# Substitutions in an antibody Fv against the UvrC GIY-YIG domain

The target is the GIY-YIG domain of UvrABC system protein C from *Salinispora tropica*.

Target sequence: ESPGVYRFRDGTGRVIYVGKARNLRNRLNSYFADPVNLHQRTRQMVFTAESVDWISVATEVEALQQEFTEIKQYDPRFNV

Starting Fv, numbered sequentially along each chain: VH: EVTLKESGPALVKPTQTLTLTCTFSGFSTANSVYGIGWIRQPPGKALEWLANIWFDIGEIYNPSLKNRLTISKDTSKNQVVLTMTNMDPVDTATYYCARLTIFIFDVWGQGTMVTVSS VL: DIQMTQSPSSLSASVGDRVTITCLASEDIYNWLAWYQQKPGKAPKLLIYAADKLQSGVPSRFSGSGSGTDYTLTISSLQPEDFATYYCQQFFHYPFTFGGGTKVEIK

Predicted structure:
């Protein structure tokens, strides 16, 4: 229920996708709702993932900054 | 070691509400893709998916049973509870809980047989 | 709902035989499919996930293949302990439906 950044990891623990959300719960729920409704690239990412973790931040601006930093740090396979 | 165990009544009368508890151990419920799903199997018949709950995410239900099912969690007790209203003899089945890793049922409980009859 | 049709419904084979079980989905499920083994009186055990990925601890004689609507479980050399019923399950679109099962009997 807060802004934040989340990370999907594969079976080796490698970060494969970093995302941000205004509402972490709502965004994460959308990945677990029904795979038929996901875009093909997102389905591939979820299909590869074996874990997800997140951090809450105070504002959407902080979430954007954190997302940018983590994309640079991890160079995730499924981020464009 | 991951373990799951179903508990609840073996006999339920038609129209009554069934409450089943899945007690689990051996994995973390925080910051994970793990969850608990419920599946049933009528005697001699195929498996039927009922509902999933992910500990930090949400829950989904079989649409044909959505009006009858409620799934909830108590992570402090390592329990997930399934409630099914308005039981009918066709609901007689073995009920399993299983650990979800995202959508995959990778570890199953032994199951509990529930008979619905007068 | 996505229907999963398994064939054959039962089969008998000898130890050492190659056994093939098929699962047909009523629409494309994009490899979102699992295979389970269930022995009499026991809970199902996951064998294969994502159509072709072997679960940890499962013997390598089990393999999965297929794409689109057509999926196959293969046991390369049947062993006495492989007597069981095998189920496929799609997890692409809820309700997440199972096939009707294939009972494998050892001659």
């Amino acid at each position: 229920e807060s802004p934040g950044v989340y990370r999907f990891r594969d079976g080796t623990g490698r970060v494969i996708y970093v995302g941000k959300a205004r509402n972490l719960r709502n965004r994460l729920n959308s990945y677990f709702a029904d795979p038929v409704n996901l875009h093909q690239r997102t389905r591939q990412m979820v299909f590869t993932a074996e874990s997800v973790d997140w951090i809450s931040v105070a504002t959407e601006v902080e979430a954007l900054q954190q997302e940018f930093t983590e994309i640079k740090q991890y160079d995730p396979r499924f981020n464009v | 070691e991951v373990t799951l165990k179903e508990s609840g009544p073996a006999l339920v009368k038609p129209t009554q509400t069934l409450t089943l508890t899945c007690t689990f151990s051996g994995f973390s419920t925080a910051n994970s893709v793990y969850g608990i799903g419920w599946i049933r199997q009528p005697p001699g018949k195929a498996l039927e998916w009922l509902a999933n709950i992910w500990f930090d995410i949400g829950e989904i239900y079989n649409p044909s049973l959505k009006n009858r099912l409620t799934i909830s969690k108590d992570t402090s007790k390592n329990q997930v509870v399934l409630t099914m209203t308005n039981m009918d003899p066709v609901d007689t089945a073995t009920y399993y809980c299983a650990r979800l890793t995202i959508f995959i049922f990778d570890v199953w409980g032994q199951g509990t047989m529930v008979t619905v009859s007068s | 709902d996505i229907q999963m049709t398994q064939s054959p419904s039962s089969l008998s084979a000898s130890v050492g035989d190659r056994v093939t079980i098929t699962c047909l989905a009523s629409e494309d499920i994009y490899n979102w499919l699992a295979w389970y083994q269930q022995k009499p009186g026991k809970a199902p055990k996951l064998l294969i996930y994502a159509a072709d990925k072997l679960q940890s601890g499962v013997p390598s004689r089990f393999s999965g293949s297929g794409s689109g609507t057509d999926y196959t479980l293969t046991i390369s050399s049947l062993q006495p302990e492989d007597f069981a019923t095998y189920y496929c399950q799609q997890f692409f679109h809820y309700p997440f439906t199972f096939g009707g099962g294939t009972k494998v009997e050892i001659k």

All structures and outcomes described here are computed predictions, and none has been measured.

## 1. Light p.Phe92Ile

Light p.Phe92Ile, in CDR-L3, is predicted to be neutral, so the starting design stays. Isoleucine keeps the packing against target Pro35 and Val36 and the backbone hydrogen bond to Val36, but no longer reaches Arg43. That contact may be dispensable, or new heavy-chain contacts may offset its loss.

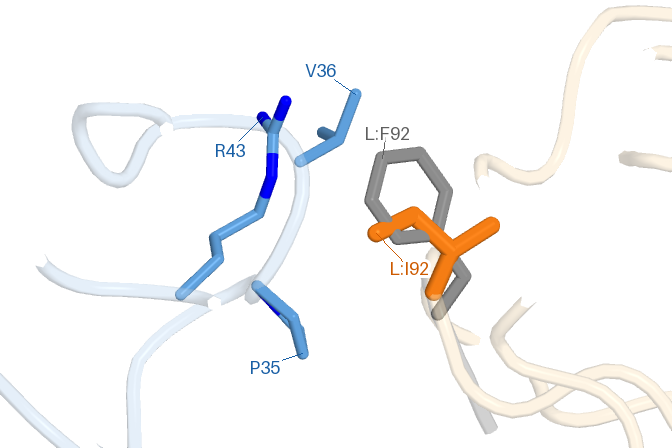
Light p.Phe92Ile, with the old side chain in gray, the new one in orange, and target Pro35, Val36 and Arg43 in blue. Dashes in these pictures mark polar contacts in a single prediction; the discussion ignores those that don't recur across predictions.

## 2. Light p.Ala50Val

The candidate with light p.Ala50Val in CDR-L2 ranks level with the start and is set aside. Alanine rests against target Phe47. The valine cannot be placed reliably, so the contacts offer no explanation.

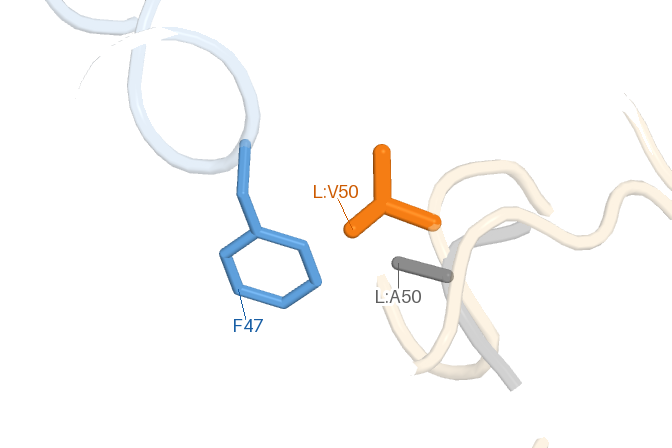
Light p.Ala50Val beside target Phe47.

## 3. Light p.Tyr94His

Light p.Tyr94His in CDR-L3 leaves the ranking essentially unchanged and is not kept. Both residues lie against target Asp34 and hydrogen-bond to it through their backbone. Histidine adds a side-chain bond to the carboxylate, with no evident net benefit.

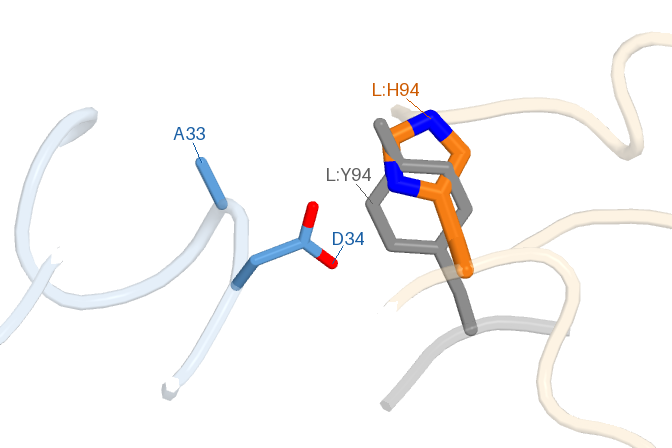
Light p.Tyr94His with target Ala33 and Asp34.

## 4. Heavy p.Ile60Tyr

Heavy p.Ile60Tyr, in CDR-H2, is predicted to be beneficial and gives the best design so far. Isoleucine only grazes target Phe32 and Ala33, whereas tyrosine packs against both and hydrogen-bonds to target Asn29. Heavy Asn31 and Val33 also gain backbone hydrogen bonds to target Trp54 and Val52, respectively. The benefit could come from the longer side chain, from this pairing with the target's strand, or from both.

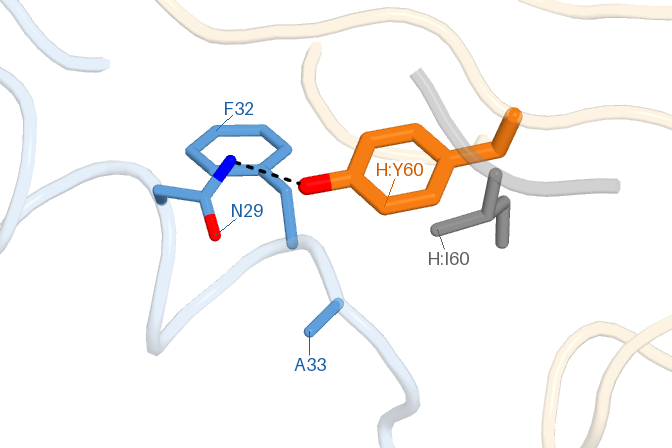
Heavy p.Ile60Tyr with target Asn29, Phe32 and Ala33.

## 5. Light p.Lys53Arg

With light p.Lys53Arg in CDR-L2, the candidate ranks alongside the best design so far, and lysine stays. Lysine makes only glancing contact with target Phe47, while arginine hydrogen-bonds to that residue's backbone. Such a bond may do little more than replace one to water.

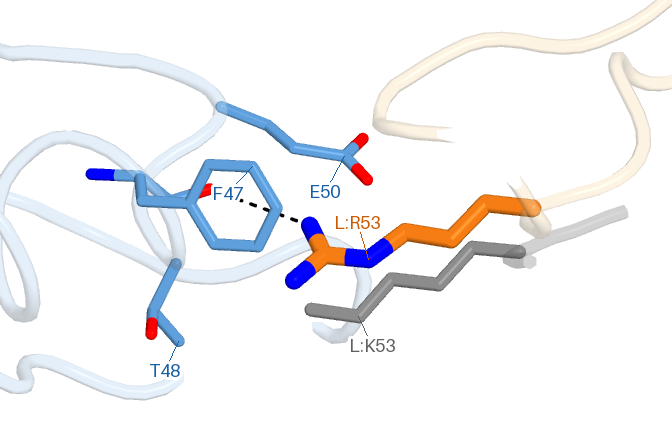
Light p.Lys53Arg near target Phe47, Thr48 and Glu50.

## 6. Heavy p.Phe103Val

Heavy p.Phe103Val, in CDR-H3, is predicted to be deleterious and is dropped. The phenylalanine ring covers a hydrophobic patch formed by target Phe32, Pro35 and Val46. The much shorter valine makes no lasting contact with the target, and the backbone pairing of CDR-H1 is lost as well. The patch probably needs a side chain large enough to reach it.

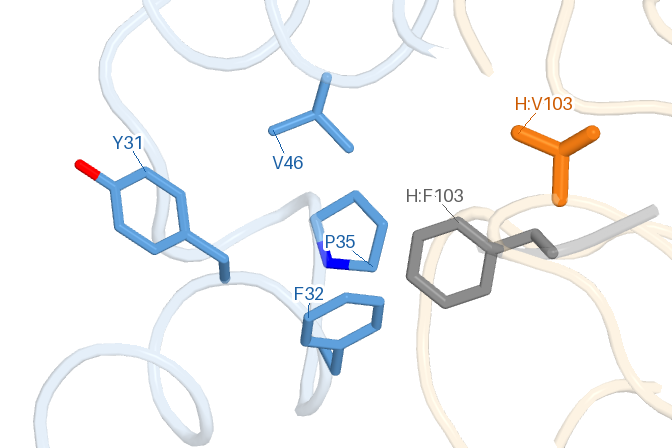
Heavy p.Phe103Val with target Tyr31, Phe32, Pro35 and Val46.

## 7. Light p.Asn31Val

The candidate with light p.Asn31Val in CDR-L1 ranks worse, so asparagine is retained. Either residue touches target Phe47, and the contacts do not clearly account for the difference. A β-branched, nonpolar residue may suit this loop less well.

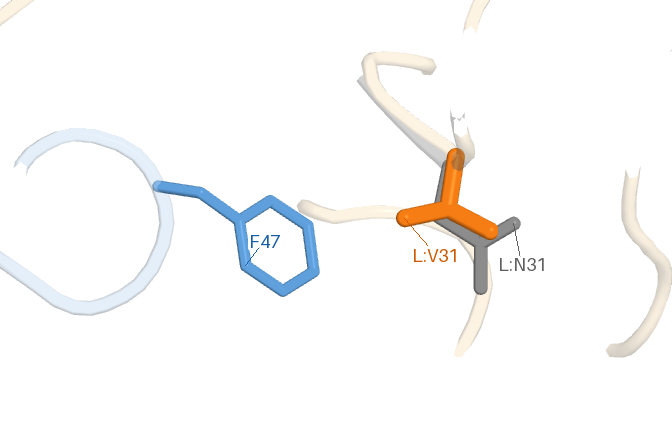
Light p.Asn31Val beside target Phe47.

## 8. Heavy p.Ile57Val

Heavy p.Ile57Val in CDR-H2 ranks worse and is not kept. Valine still meets target Leu28, Asn29 and Phe32, but the backbone hydrogen bond to Asn29 passes to heavy Gly58, and heavy Tyr60 loses its own bond to that residue. Removing a methyl group may loosen the fit against the helix enough to shift the loop.

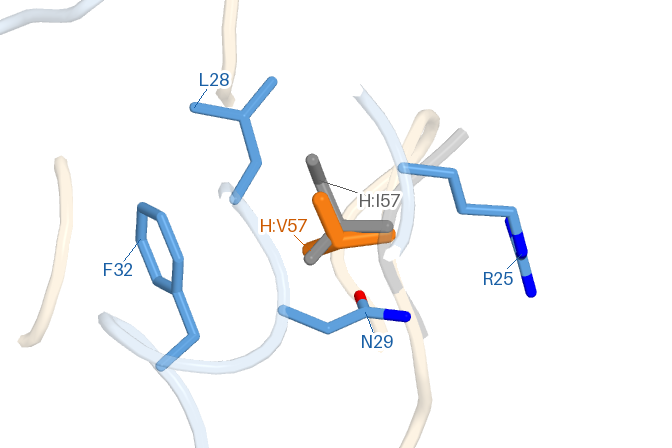
Heavy p.Ile57Val with target Arg25, Leu28, Asn29 and Phe32.

## 9. Light p.Trp32Ile

Light p.Trp32Ile, in CDR-L1, is predicted to be neutral, and tryptophan stays. The indole spans target Pro35, Arg43, Val46 and Phe47, of which isoleucine reaches only Phe47. Heavy-chain contacts are both gained and lost, so it is unclear why giving up this much packing costs so little.

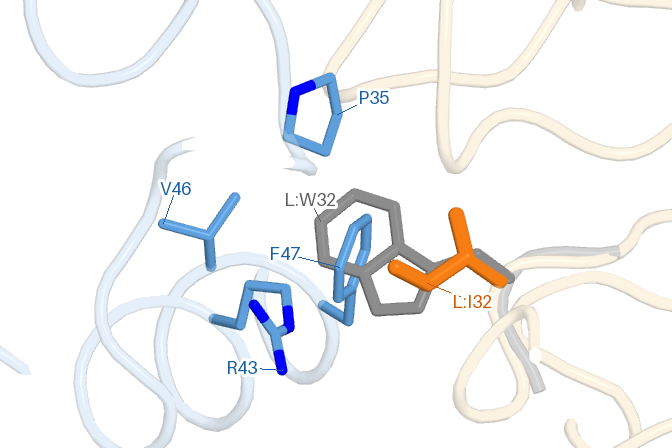
Light p.Trp32Ile with target Pro35, Arg43, Val46 and Phe47.

## 10. Heavy p.Thr101Arg

With heavy p.Thr101Arg in CDR-H3, the candidate ranks far better and becomes the best design so far. Threonine scarcely reaches target Glu50, whereas arginine forms a salt bridge with it. No other contacts change, which makes the pairing of a long, positive side chain with this carboxylate the likely source of the large gain.

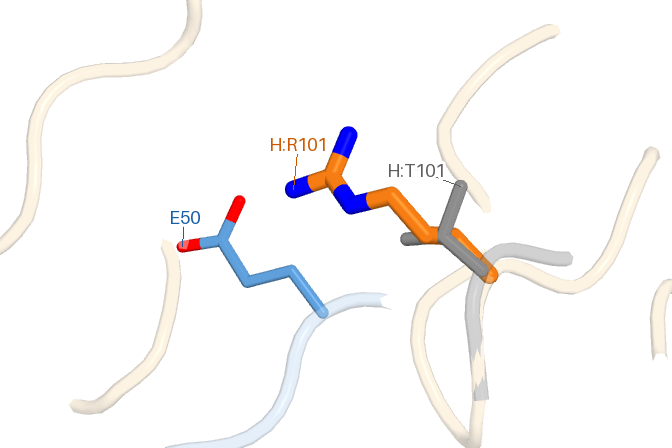
Heavy p.Thr101Arg beside target Glu50.

## 11. Light p.Lys53Arg

Light p.Lys53Arg, now in the presence of heavy Arg101, is again predicted to be neutral and is left out. Lysine has no persistent partner on the target here. Arginine hydrogen-bonds to the backbone of target Phe47 and Thr48 and forms a salt bridge with Glu50. Since heavy Arg101 already engages that carboxylate, another positive charge may add little, and some heavy-chain contacts are lost.

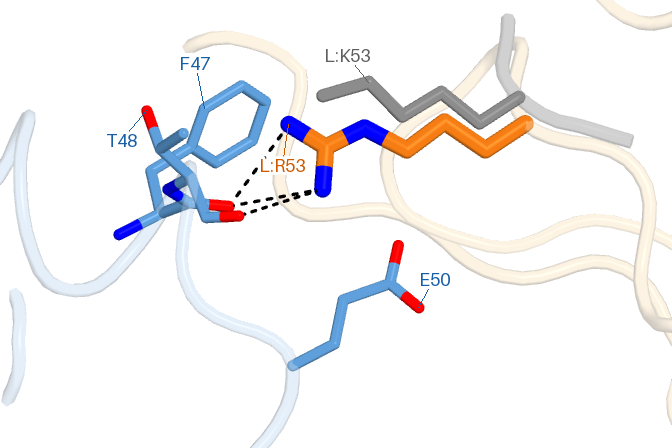
Light p.Lys53Arg with target Phe47, Thr48 and Glu50.

## 12. Heavy p.Ile102Met

The CDR-H3 substitution heavy p.Ile102Met is predicted to be deleterious and is discarded. Isoleucine lies against target Phe32, Glu50 and Ser51. Methionine keeps Phe32 but trades the strand residues for Val46, while heavy Asn31 loses its backbone pairing with target Trp54. A compact, branched side chain may fit between helix and strand better than a flexible one.

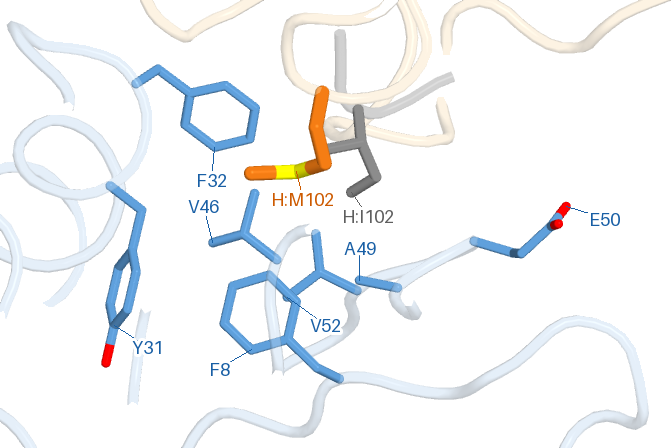
Heavy p.Ile102Met amid target residues including Phe32, Val46, Ala49 and Glu50.

## 13. Heavy p.Asp56Pro

Heavy p.Asp56Pro in CDR-H2 makes no appreciable difference to the ranking, and aspartate remains. Proline preserves the backbone hydrogen bond to target Arg25 and packs against target Trp54, with which heavy Val33 loses contact. The acidic side chain appears unnecessary here.

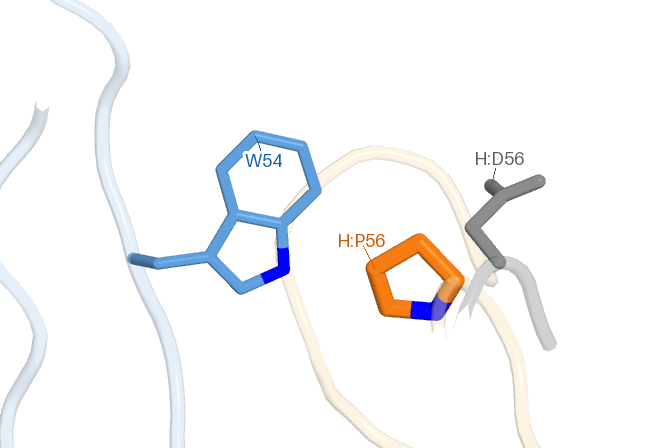
Heavy p.Asp56Pro beside target Trp54.

## 14. Light p.Tyr94Arg

The candidate carrying light p.Tyr94Arg ranks about the same as the best design so far and is not adopted. Arginine keeps the packing and backbone hydrogen bond with target Asp34 and adds a salt bridge, but gives up tyrosine's bond to the backbone of target Phe32. Together with the histidine result, this suggests that the contacts common to these residues matter more than side-chain identity.

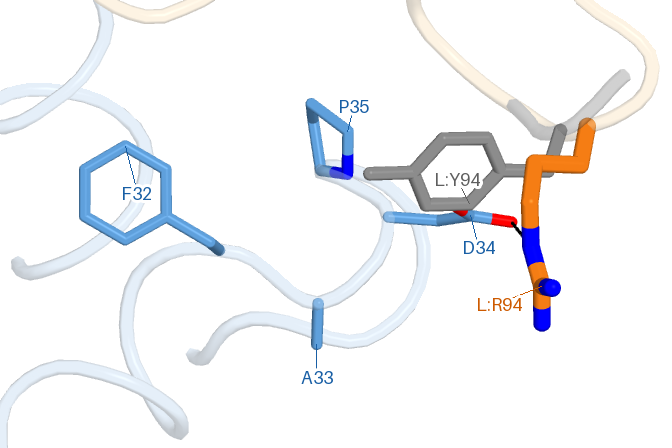
Light p.Tyr94Arg with target Phe32, Ala33, Asp34 and Pro35.

## 15. Heavy p.Ile57Asp

Heavy p.Ile57Asp is predicted to be deleterious, so isoleucine stays. Aspartate forms a salt bridge with target Arg25 but abandons the packing against Leu28 and Asn29, and CDR-H1 loses its backbone pairing with the target's strand. The charge pair apparently cannot repay these losses. As with valine, reduced hydrophobic bulk is a plausible cause.

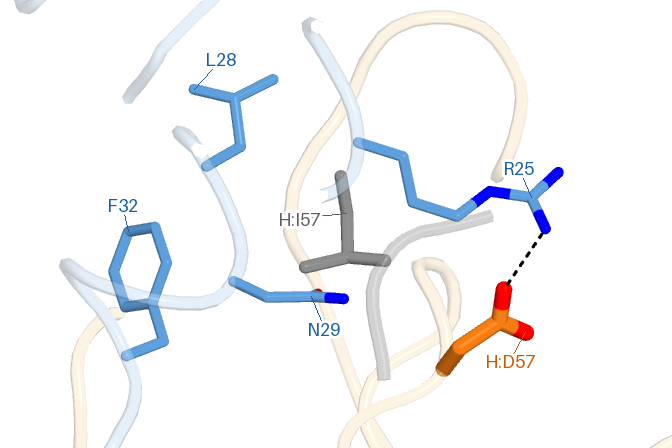
Heavy p.Ile57Asp with target Arg25, Leu28, Asn29 and Phe32.

## 16. Heavy p.Tyr60Thr

For heavy p.Tyr60Thr the prediction is neutral, and tyrosine is retained. Threonine loses the hydrogen bonding to target Asn29 and the packing against Ala33, and only brushes Phe32. Tyrosine's direct contacts are therefore an incomplete explanation of its earlier advantage over isoleucine. The CDR-H1 backbone pairing, which survives here, may matter more, or heavy Arg101 may have made this position less important.

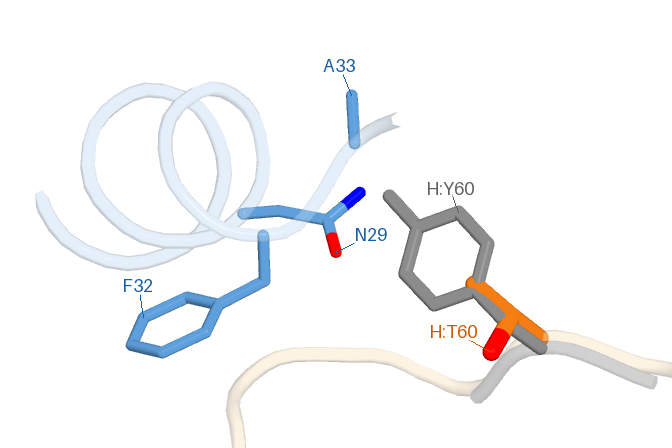
Heavy p.Tyr60Thr with target Asn29, Phe32 and Ala33.

## 17. Heavy p.Ile57Trp

Heavy p.Ile57Trp ranks on a par with the best design so far and is not carried forward. Tryptophan maintains contact with target Leu28 and Asn29 and extends to target Phe32 and Trp54, while the CDR-H1 contacts rearrange. Given the valine and aspartate results, the position seems to need a hydrophobic residue at least as large as isoleucine, with no reward for extra size.

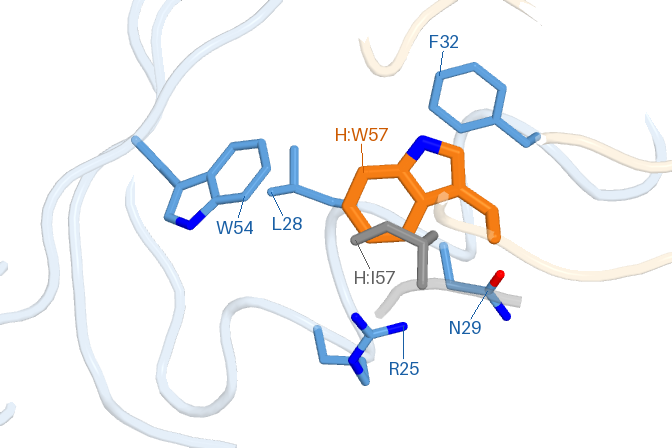
Heavy p.Ile57Trp with target Arg25, Leu28, Asn29, Phe32 and Trp54.

## 18. Light p.Phe96Tyr

Light p.Phe96Tyr, in CDR-L3, ranks slightly better and joins the best design so far. Phenylalanine packs against target Pro35, whereas tyrosine uses its hydroxyl to hydrogen-bond to target Asp34. The gain may be small because the Pro35 contact goes, as do hydrogen bonds from heavy Tyr60 and light Tyr94 to the target's backbone.

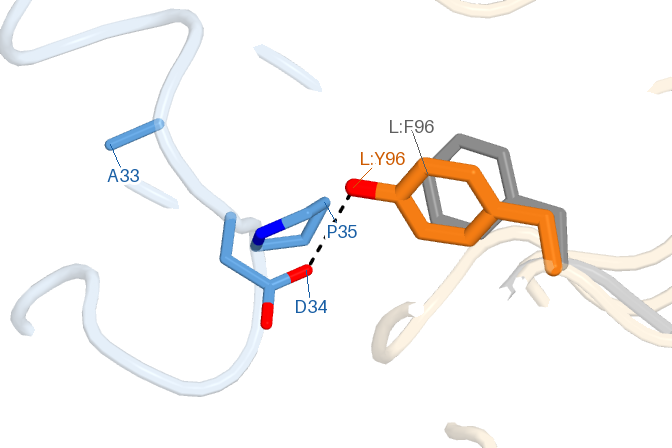
Light p.Phe96Tyr with target Ala33, Asp34 and Pro35.

## 19. Heavy p.Trp54Tyr

The CDR-H2 substitution heavy p.Trp54Tyr is predicted to be neutral, and tryptophan stays. Both rings rest against target Phe32, so either aromatic residue seems to serve. Elsewhere, heavy Tyr60 regains a bond to the backbone of target Asn29, while heavy Asp56 comes near the like charge of target Glu1.

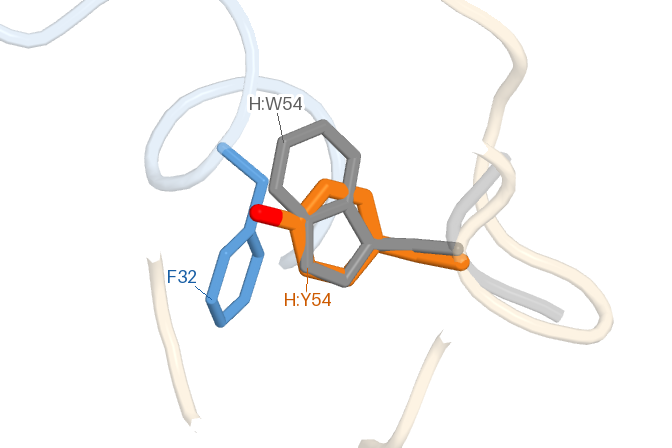
Heavy p.Trp54Tyr beside target Phe32.

## The final design

The best design overall is candidate 18, which carries heavy p.Ile60Tyr + heavy p.Thr101Arg + light p.Phe96Tyr. It ranks far better than the start, and its interface is predicted with confidence.

Final Fv: VH: EVTLKESGPALVKPTQTLTLTCTFSGFSTANSVYGIGWIRQPPGKALEWLANIWFDIGEYYNPSLKNRLTISKDTSKNQVVLTMTNMDPVDTATYYCARLRIFIFDVWGQGTMVTVSS VL: DIQMTQSPSSLSASVGDRVTITCLASEDIYNWLAWYQQKPGKAPKLLIYAADKLQSGVPSRFSGSGSGTDYTLTISSLQPEDFATYYCQQFFHYPYTFGGGTKVEIK

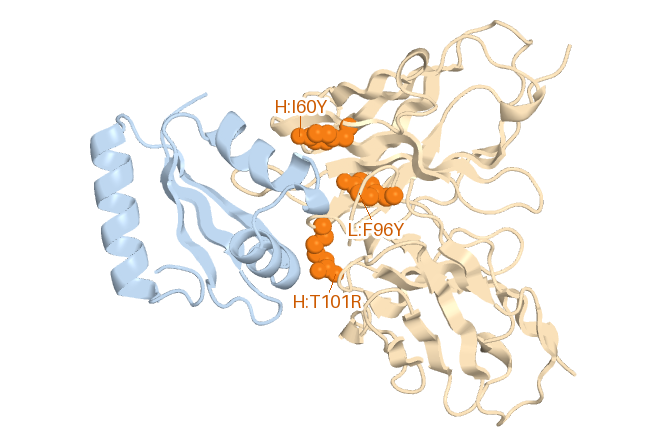
The final complex, with the target in pale blue, the binder in pale orange, and the side chains that differ from the start as orange spheres.

## What this target wants from a binder

The predictions favor well-placed partners for the target's acidic residues. Arginine at heavy 101, paired with target Glu50, gives the largest gain, and tyrosine at light 96, bonded to target Asp34, gives a slight one. Further salt bridges to these residues from light 53 or 94 bring no clear advantage.

Around target Phe32, they favor substantial hydrophobic side chains: phenylalanine at heavy 103, isoleucine at heavy 102, and isoleucine or tryptophan at heavy 57. Tryptophan and tyrosine both serve at heavy 54. At heavy 60, tyrosine outranks isoleucine, although threonine does about as well once heavy Arg101 is present. The backbone pairing of CDR-H1 with target Val52 and Trp54 also looks worth preserving, since most candidates that rank worse lose some of it.

The changes to avoid are shrinking heavy 103, placing a smaller or acidic residue at heavy 57, and introducing methionine at heavy 102 or valine at light 31. Light 32, 50, 92 and 94 and heavy 56 tolerate the substitutions tried, so contact alone does not show that a side chain is essential to predicted binding.